# An antibody Fv against a Streptomyces acyl carrier protein

The target was an acyl carrier protein from an unclassified Streptomyces, possibly one domain of a longer chain. Proteins of this family shuttle intermediates during fatty acid and polyketide synthesis.

Target sequence: MTMIANIDDLRAQIAGALEVEPEEVADEAHFTEELDFDSLMLLEVATRVEKKYGIPVDDVLVSGAQSLAELHAFVVSKTADESAA

Starting antibody Fv: VH: DVQLQESGPSLVKPSQTLSLTCSVTGDSKNILIMSWIRKFPGNRLEYMGYVHIDGEAQYNPSLKSRISITRDTSKNQYYLDLNSVTTEDTATYYCANYATSYWGQGTLVTVSA VL: DIVLTQSPATLSVTPGNSVSLSCRASQSIGIELHWYQQKSHESPRLLIKFGELLASGIPSRFSGSGSGTDFTLSINSVETEDFGMYFCQQGKSYSWTFGGGTKLEIK

Predicted structure:
């Protein structure tokens, strides 16, 4: 493992997918209810996570993460597991 | 807000196909993964499988040969078909949007001769 | 398959006291452990995601801890509405499995 997920890096990926500024993506903001994500935006976020951290898109989508904080916890868990293996 | 409701027969005979429908009301854009979970007598829960928004499904390997999970986006409905049932398939069946609080109320299906 | 063993099977408590519920995984699942509550005649309700993150709308008297194989759900000052079944579920390896449940009942 050569990369440890930083919440601000992940915020930037989400903000990029939404085409908004990072400051508009609060840690606890609910993706679909507060940030108005649709399924295409969630897929775009999953694709960016796969590209940056190597986590398969399907794993990201089924993680159940619905906020930046939850997605960050998931990503840290997946990258720490690869490091330990 | 999303609400889920299971419907289908409450009694099915052995060897038949169990067919259930999950109907969605409210904002369906929040449904990426629709799952089917069952609760056996004795409170054991089993994750049966899911269908993704793109129509692809994944199944519990123990059920793979007899299960199908599908959807009809025009009706906002999701379906569970379980073939060749036995009395061991008696359970309360739930549909749920994975890893959220959006679960259906559950429907008890009894498999009996 | 990853087996989740919950203990105790039944926990009797007087309202106002605090309790801890255990979930042990047969192999490491990192932090990919979720907790659900199911009261009588209700559908399951998500309490905790990823070992320790409170789900939306869940009272702060609930907390989760642990990683790897040993996880704990704690309820500080149990209220009468808290009685019911508690299940853990792992999200690490498909097919996702549930623990056998802990019944929290009034003493």
């Amino acid at each position: 493992m050569t990369m440890i997920a930083n919440i601000d890096d992940l915020r930037a990926q989400i903000a990029g997918a939404l085409e908004v500024e990072p400051e508009e993506v609060a840690d606890e903001a609910h993706f679909t209810e507060e940030l108005d994500f649709d399924s295409l935006m969630l897929l775009e976020v999953a694709t960016r996570v796969e590209k940056k951290y190597g986590i398969p898109v399907d794993d990201v989508l089924v993680s159940g993460a619905q906020s930046l904080a939850e997605l960050h916890a998931f990503v840290v868990s997946k990258t720490a597991d690869e490091s330990a293996a | 807000d999303v609400q889920l409701q299971e419907s289908g027969p409450s009694l099915v005979k052995p060897s038949q196909t169990l067919s259930l429908t999950c109907s969605v009301t409210g904002d369906s854009k929040n449904i990426l993964i629709m799952s089917w979970i069952r609760k056996f007598p004795g409170n054991r829960l089993e994750y049966m499988g899911y269908v993704h928004i793109d129509g692809e499904a994944q199944y519990n390997p123990s059920l793979k040969s007899r299960i199908s999970i599908t959807r009809d986006t025009s009706k906002n409905q999701y379906y569970l078909d379980l073939n060749s049932v036995t009395t061991e398939d008696t359970a309360t069946y739930y549909c749920a949007n994975y890893a959220t609080s959006y679960w259906g109320q559950g429907t008890l299906v009894t498999v009996s001769a | 398959d990853i087996v989740l063993t919950q203990s105790p099977a039944t926990l009797s408590v007087t309202p106002g006291n605090s309790v801890s519920l255990s979930c042990r995984a047969s192999q490491s699942i990192g932090i990919e452990l979720h907790w659900y509550q199911q009261k009588s005649h209700e559908s399951p309700r998500l309490l905790i995601k990823f070992g320790e993150l409170l789900a939306s709308g869940i009272p702060s008297r609930f907390s989760g801890s642990g990683s790897g194989t040993d996880f704990t759900l704690s309820i500080n000052s149990v209220e009468t509405e808290d009685f019911g079944m508690y299940f853990c579920q792992q999200g690490k390896s498909y097919s996702w499995t549930f623990g056998g449940g802990t019944k929290l009942e009034i003493k």

The site ran from the loop carrying T32 and D36, past helical residues S39 and L42, to a short helix spanning D58 to V62. It continued through the S63 to Q66 loop and along a helix bearing E70, F74 and K78. Positions are numbered sequentially along each chain, without an antibody numbering scheme.

Every structure here, and every gain, loss or tie, was a computational estimate rather than a measurement. Each variant was made from the running best and compared with it, beginning with the starting design.

## The hydrophobic contacts around L42, V62 and F74

Replacing L with F at heavy-chain position 32 appeared to have essentially no effect on predicted binding. The leucine lay against the target's S39 and L42, and the phenylalanine kept both contacts while also reaching L61. The patch seemed to have room for a ring without rewarding it, and the leucine stayed.

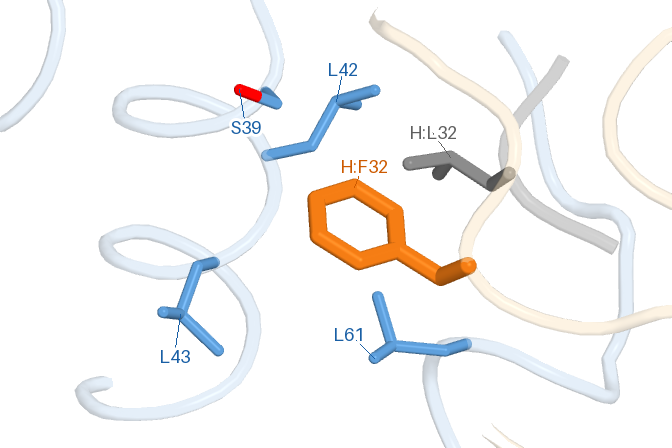
L to F at heavy-chain position 32 beside target S39, L42 and L61, with the old side chain gray, the new one orange and target residues blue. These views use one predicted model apiece and draw its polar contacts as dashes; a bond that most other predictions lack is treated as absent in the text.

A variant with I to N at heavy-chain position 33 and K to Q at light-chain position 49 showed a large loss in predicted affinity. Heavy-chain I33 had rested on target V62. Light-chain K49, a framework residue, had formed a salt bridge with target E70 and a hydrogen bond to the backbone of G64. The variant could not be placed reliably on the target and was dropped. Losing a hydrophobic contact or a charge pair could each have contributed.

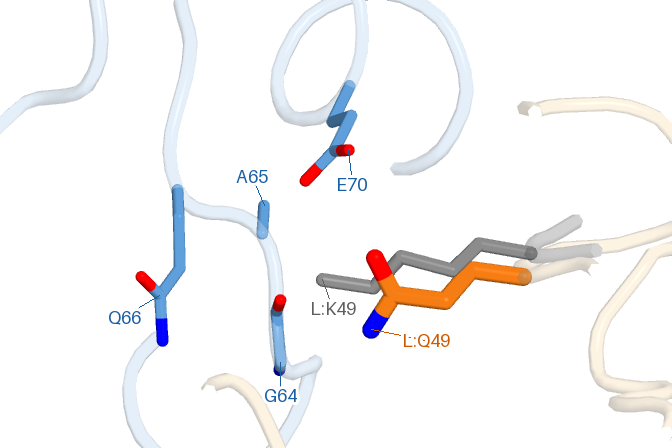
K to Q at light-chain position 49, laid onto the earlier design's pose near target G64, Q66 and E70.

Combining N to R at heavy-chain position 30 with light-chain G to S at 30, I to F at 31 and F to P at 50 severely compromised predicted affinity. Again the binding arrangement was uncertain, and nothing was kept. Heavy-chain N30 had touched target T32, while light-chain G30 had no steady partner. Light-chain I31 had covered target A73 and S77, and F50 had spanned S63, E70, A73 and F74. Proline offers little of that ring's surface and constrains the backbone, making it one suspect among the four replacements.

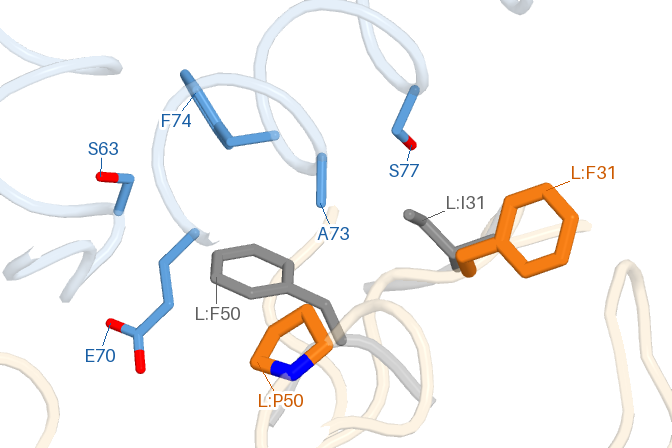
F to P at light-chain position 50 and I to F at 31, laid onto the earlier design's pose near target S63, E70, A73, F74 and S77.

With heavy-chain L to R at position 32 and I to V at 33, plus light-chain I to E at 31 and L to P at 53, predicted binding was greatly diminished. The original side chains had met target S39 and L42, V62, A73 and S77, and E70, respectively. Two hydrophobic residues became charged, and burying a charge without a partner is generally costly. No dependable structure emerged to test that explanation, and the starting design remained the running best.

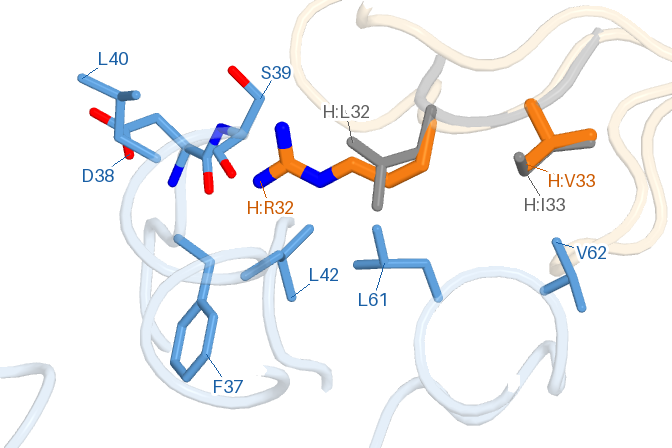
L to R at heavy-chain position 32 and I to V at 33, laid onto the earlier design's pose near target S39, L42, L61 and V62.

## The rim at D59, S77 and T32

With Y to R at light-chain position 94, the binder was predicted to outperform the running best. The tyrosine had made no lasting contact, whereas the arginine formed a salt bridge with target D59. Arginine's long, positively charged side chain suits an exposed carboxylate, and this new pairing probably explained the gain. The variant became the running best.

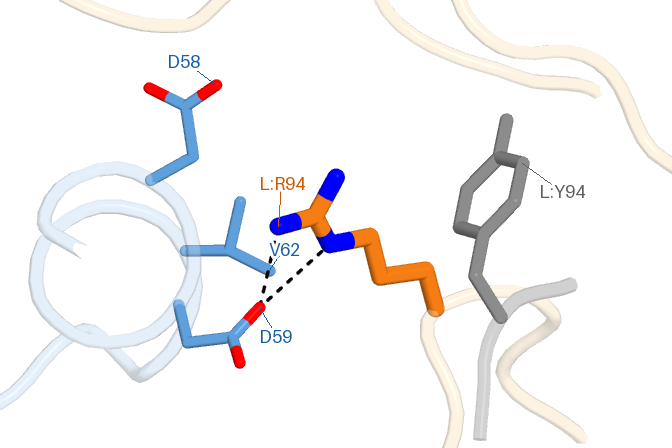
Y to R at light-chain position 94 beside target D58, D59 and V62.

For predicted binding, light-chain I to P at position 31 together with L to A at 53 was harmful. The proline still touched target S77 but lost A73, while the alanine remained against E70. Light-chain E32 no longer sat close to the like-charged target D81, but any relief was evidently insufficient. Thinner coverage of the helix may have been the cost, and both replacements were discarded.

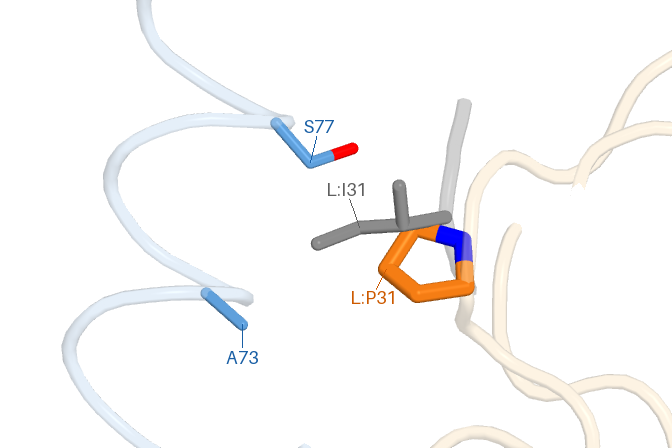
I to P at light-chain position 31 beside target A73 and S77.

Replacing N with D at heavy-chain position 30 appeared to leave predicted binding about the same. In the running best, the asparagine touched target T32 and D38. The aspartate hydrogen-bonded to T32 but no longer touched D38, perhaps an even trade. It was not adopted.

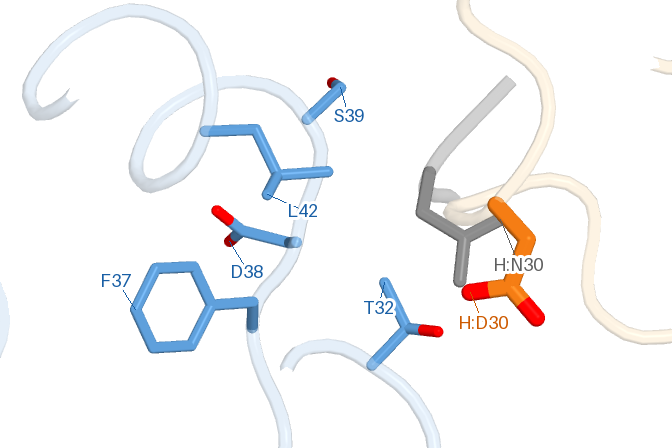
N to D at heavy-chain position 30 beside target T32, F37 and D38.

## Light-chain CDR2 and the helix bearing E70

The variant with F to R at light-chain position 50, modelled against the target, showed a large loss in affinity. The phenylalanine had nestled among target S63, A65, E70, A73 and F74, and without it no reliable complex was obtained. Because this replacement came alone, the loss belonged to this position. Arginine might seem a natural partner for E70, but the spot apparently needed a broad nonpolar face more than a charge. The phenylalanine stayed.

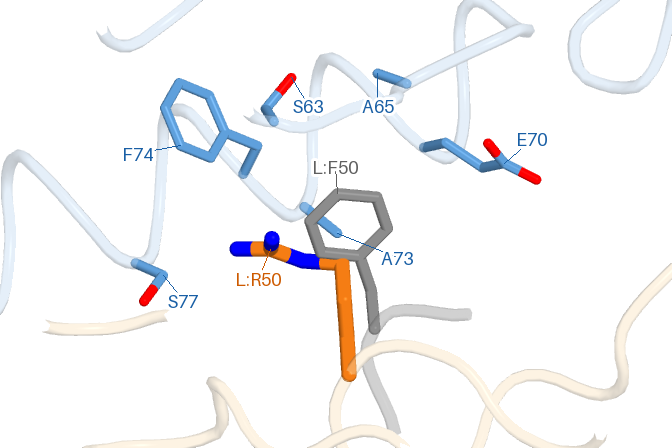
F to R at light-chain position 50 among target S63, A65, E70, A73 and F74.

Heavy-chain N to Y at position 30, joined by light-chain E to D at 32, F to L at 50 and S to Y at 56, compromised predicted affinity. Both tyrosines added contacts: heavy-chain Y30 hydrogen-bonded to target D36 and the T32 backbone, and light-chain Y56 leaned on target H30 and E33. Light-chain D32 kept the salt bridge to target K78 but lost F74 and a hydrogen bond to S77. Light-chain L50 retained only F74 of the ring's former partners. Gains at the rim seemingly could not repay losses along the helix, and the variant was set aside.

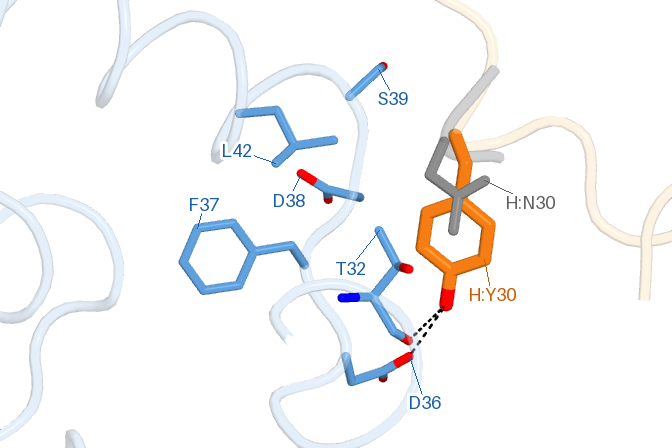
N to Y at heavy-chain position 30 beside target T32, D36 and F37.

With A to T at heavy-chain position 57 and L to F at light-chain position 53, predicted binding was enhanced. Neither heavy-chain residue engaged the target steadily. The light-chain leucine had touched only target E70, whereas the phenylalanine extended across A69, E70 and A73. Alanines leave a shallow helical surface on which a ring can lie, so this was the likelier source of the gain, although it was not tested alone. Both replacements entered the running best.

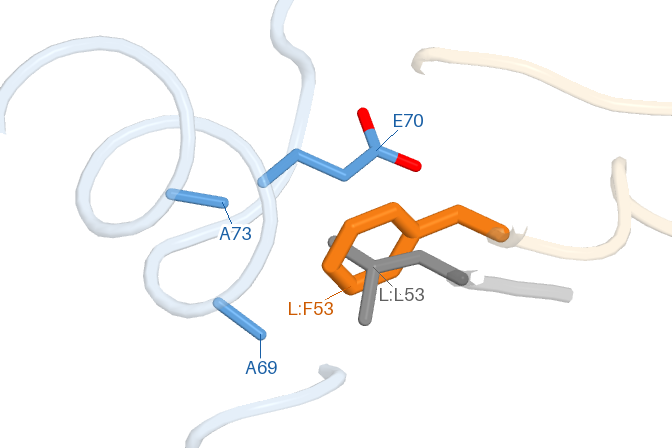
L to F at light-chain position 53 beside target A69, E70 and A73.

## The stretch from L61 to G64 and its neighbours

Given heavy-chain L to I at position 32, I to T at 33 and Y to R at 50, plus light-chain K to N at 49, the binder was predicted to perform like the running best. Heavy-chain I32 lost target L42 and T33 lost L61, while R50 stayed against V62 and added a salt bridge to D58. Light-chain N49 kept the hydrogen bond to the target's G64 backbone and exchanged the E70 salt bridge for a hydrogen bond. Elsewhere, heavy-chain K29 lost its salt bridge to target D36, and new hydrogen bonds reached target S39 and Q66. These changes may have cancelled out, and none was retained.

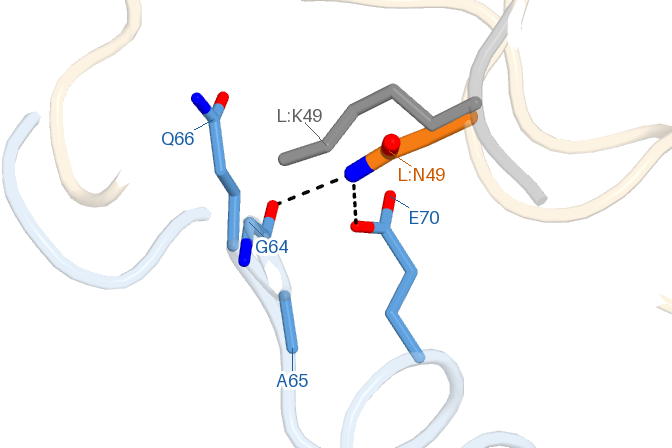
K to N at light-chain position 49 beside target G64, Q66 and E70.

For predicted binding, L to F at heavy-chain position 32 was inconsequential in this newer background. Here both side chains touched target S39, L42 and L61, so the ring found no new partner. Heavy-chain D54 also came near the like-charged target D58. The running best was unchanged.

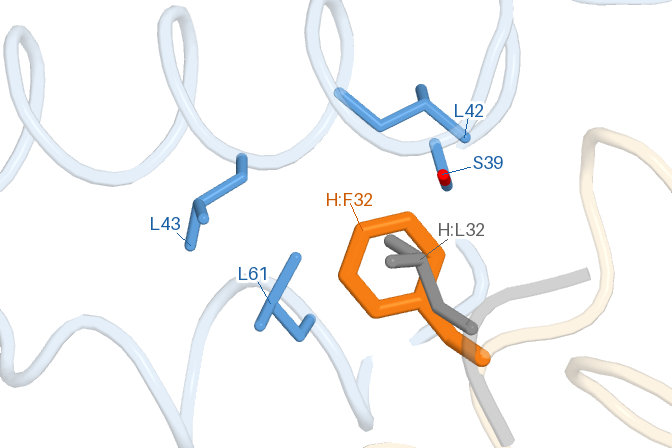
L to F at heavy-chain position 32 beside target S39, L42 and L61.

Replacing Y with E at heavy-chain position 98 and F with A at light-chain position 50 appeared to impair predicted binding severely. The tyrosine had rested on target L61 and hydrogen-bonded to its backbone, while the phenylalanine had covered S63 to A65, E70 and F74. Neither new residue held a steady contact. Removing two central rings probably hollowed out the interface, and the variant was dropped.

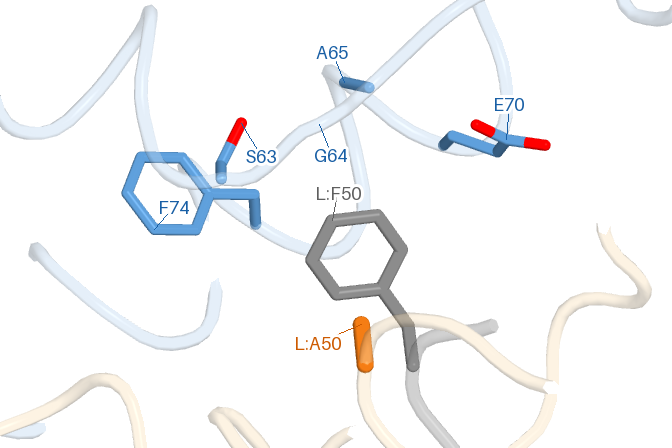
F to A at light-chain position 50 among target S63, G64, A65, E70 and F74.

## The helix face from A69 to D81

A variant with light-chain I to D at position 31 and F to L at 50 showed a large loss in computed affinity. The aspartate touched target S77 and made a backbone hydrogen bond there, but gave up A73. The leucine kept target A65, E70 and F74 while losing S63 and G64. Heavy-chain E56 also approached target D58, pairing like charges. Leucine seemed too small to bridge loop and helix, though the aspartate may have shared the blame. Neither was kept.

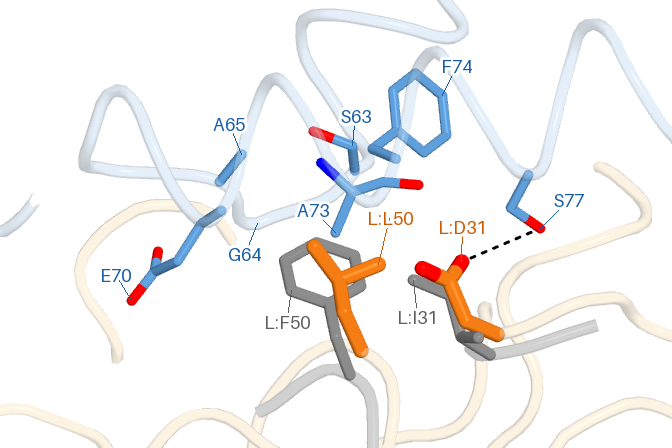
F to L at light-chain position 50 and I to D at 31 beside target S63, G64, E70, A73, F74 and S77.

Heavy-chain I to L at position 33 and I to P at 53, with light-chain G to E at 30 and F to L at 53, sharply reduced predicted affinity. Heavy-chain L33 kept target V62 but lost L61, and P53 lost a faint contact with S39. Light-chain E30 hydrogen-bonded to target S77 but brought its negative charge near D81. Light-chain L53 gave up target A69 and A73, and F50 slipped off G64. Reduced packing and charge repulsion were both plausible causes, and the running best stood.

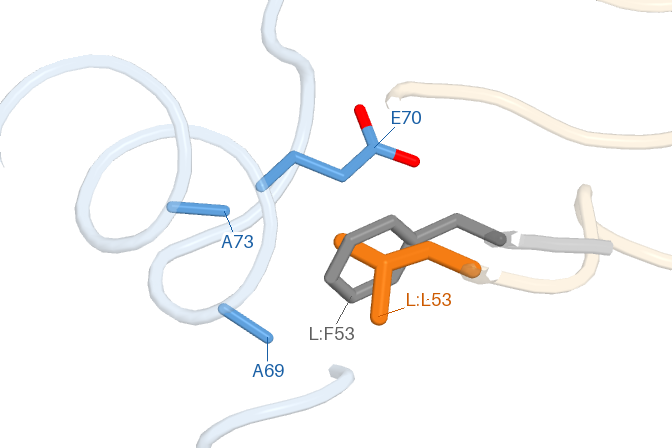
F to L at light-chain position 53 beside target A69, E70 and A73.

## The surface from S39 to D58 and D59

With heavy-chain L to F at position 32, H to R at 52 and I to F at 53, plus light-chain K to H at 92, predicted binding was enhanced. Heavy-chain R52 left the histidine's contact with target L61 for V62 and a salt bridge to D58. Heavy-chain F53 covered target S39 and L61, where isoleucine had only grazed S39. Heavy-chain F32 lost L61 but spread over target T32, F37, D38, S39 and L42, while K29 lost contacts with D38 and S39. Light-chain H92 removed a positive charge near target K78.

Since F32 alone had twice been neutral, the gain probably required at least one of its companions. All four replacements were carried forward.

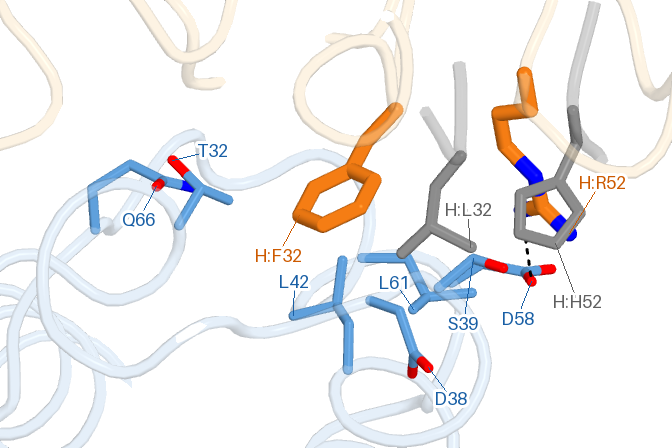
L to F at heavy-chain position 32 and H to R at 52 beside target T32, D38, S39, L42, D58 and L61.

With heavy-chain N to T at position 30 and light-chain E to N at 32, R to K at 94 and S to N at 95, the binder was predicted to underperform the running best. Heavy-chain T30 touched target T32 without the asparagine's hydrogen bond, and heavy-chain F32 lost target F37. Light-chain N32 forfeited the salt bridge to target K78 and only brushed F74 and S77. Light-chain K94 paired with target D58, but lost the arginine's bridge to D59 and its contact with V62. Light-chain position 95 had no steady partner either way. The lost charge pairs offered a likely explanation, and the variant was discarded.

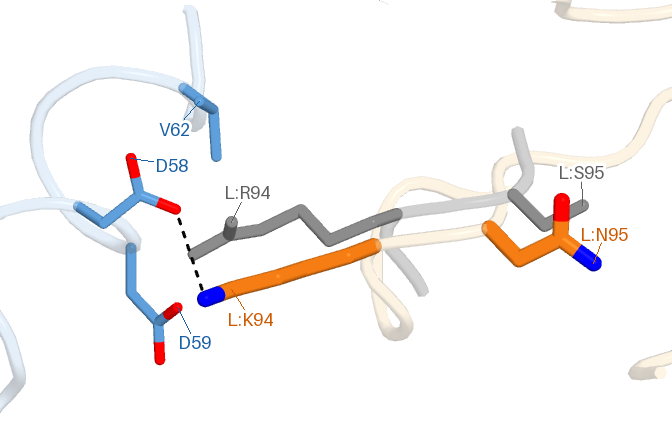
R to K at light-chain position 94 and S to N at 95 near target D58, D59 and V62.

## The whole interface

The overall best design carried heavy-chain F32, R52, F53 and T57 with light-chain F53, H92 and R94. It was predicted to bind far better than the starting design, and its interface was modelled with confidence.

Final antibody Fv: VH: DVQLQESGPSLVKPSQTLSLTCSVTGDSKNIFIMSWIRKFPGNRLEYMGYVRFDGETQYNPSLKSRISITRDTSKNQYYLDLNSVTTEDTATYYCANYATSYWGQGTLVTVSA VL: DIVLTQSPATLSVTPGNSVSLSCRASQSIGIELHWYQQKSHESPRLLIKFGEFLASGIPSRFSGSGSGTDFTLSINSVETEDFGMYFCQQGHSRSWTFGGGTKLEIK

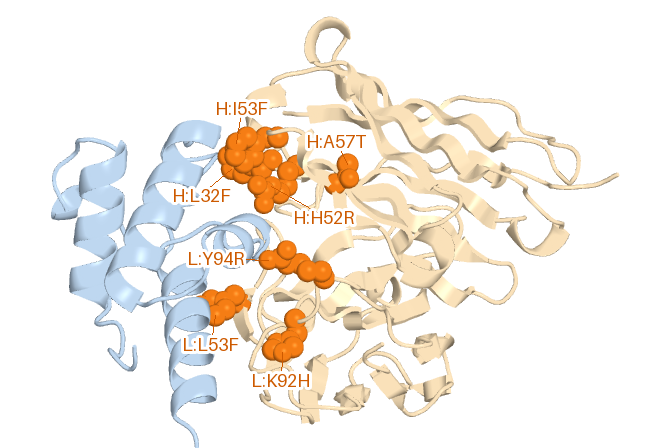
The final complex, with the target pale blue, the binder pale orange and side chains that differ from the start as orange spheres.

The predictions favored nonpolar packing bordered by complementary charges. The clearest preference was for phenylalanine at light-chain position 50, bridging the target's S63 loop and F74; every variant that replaced it fared worse. Along the same helix, light-chain F53 over A69 and A73 and I31 over A73 and S77 were favored, on evidence from combined replacements. Heavy-chain F32, I33, Y50 and F53 covered the target from S39 and L42 to L61 and V62, with Y98 beside G64. Heavy-chain position 32 accepted either leucine or phenylalanine.

Among the charges, light-chain R94 opposite target D59 had the most direct support. Heavy-chain R52 opposite target D58 and light-chain E32 opposite target K78 fitted the same pattern. The salt bridges from light-chain K49 to target E70 and heavy-chain K29 to target D36 seemed more negotiable, since one variant lost both and held level.

The predictions argued against shrinking the central rings or putting charges in place of the side chains covering target L42, A73 and F74. They also suggested avoiding prolines at contact positions and extra acidic residues near target D81, although those appeared only alongside other replacements.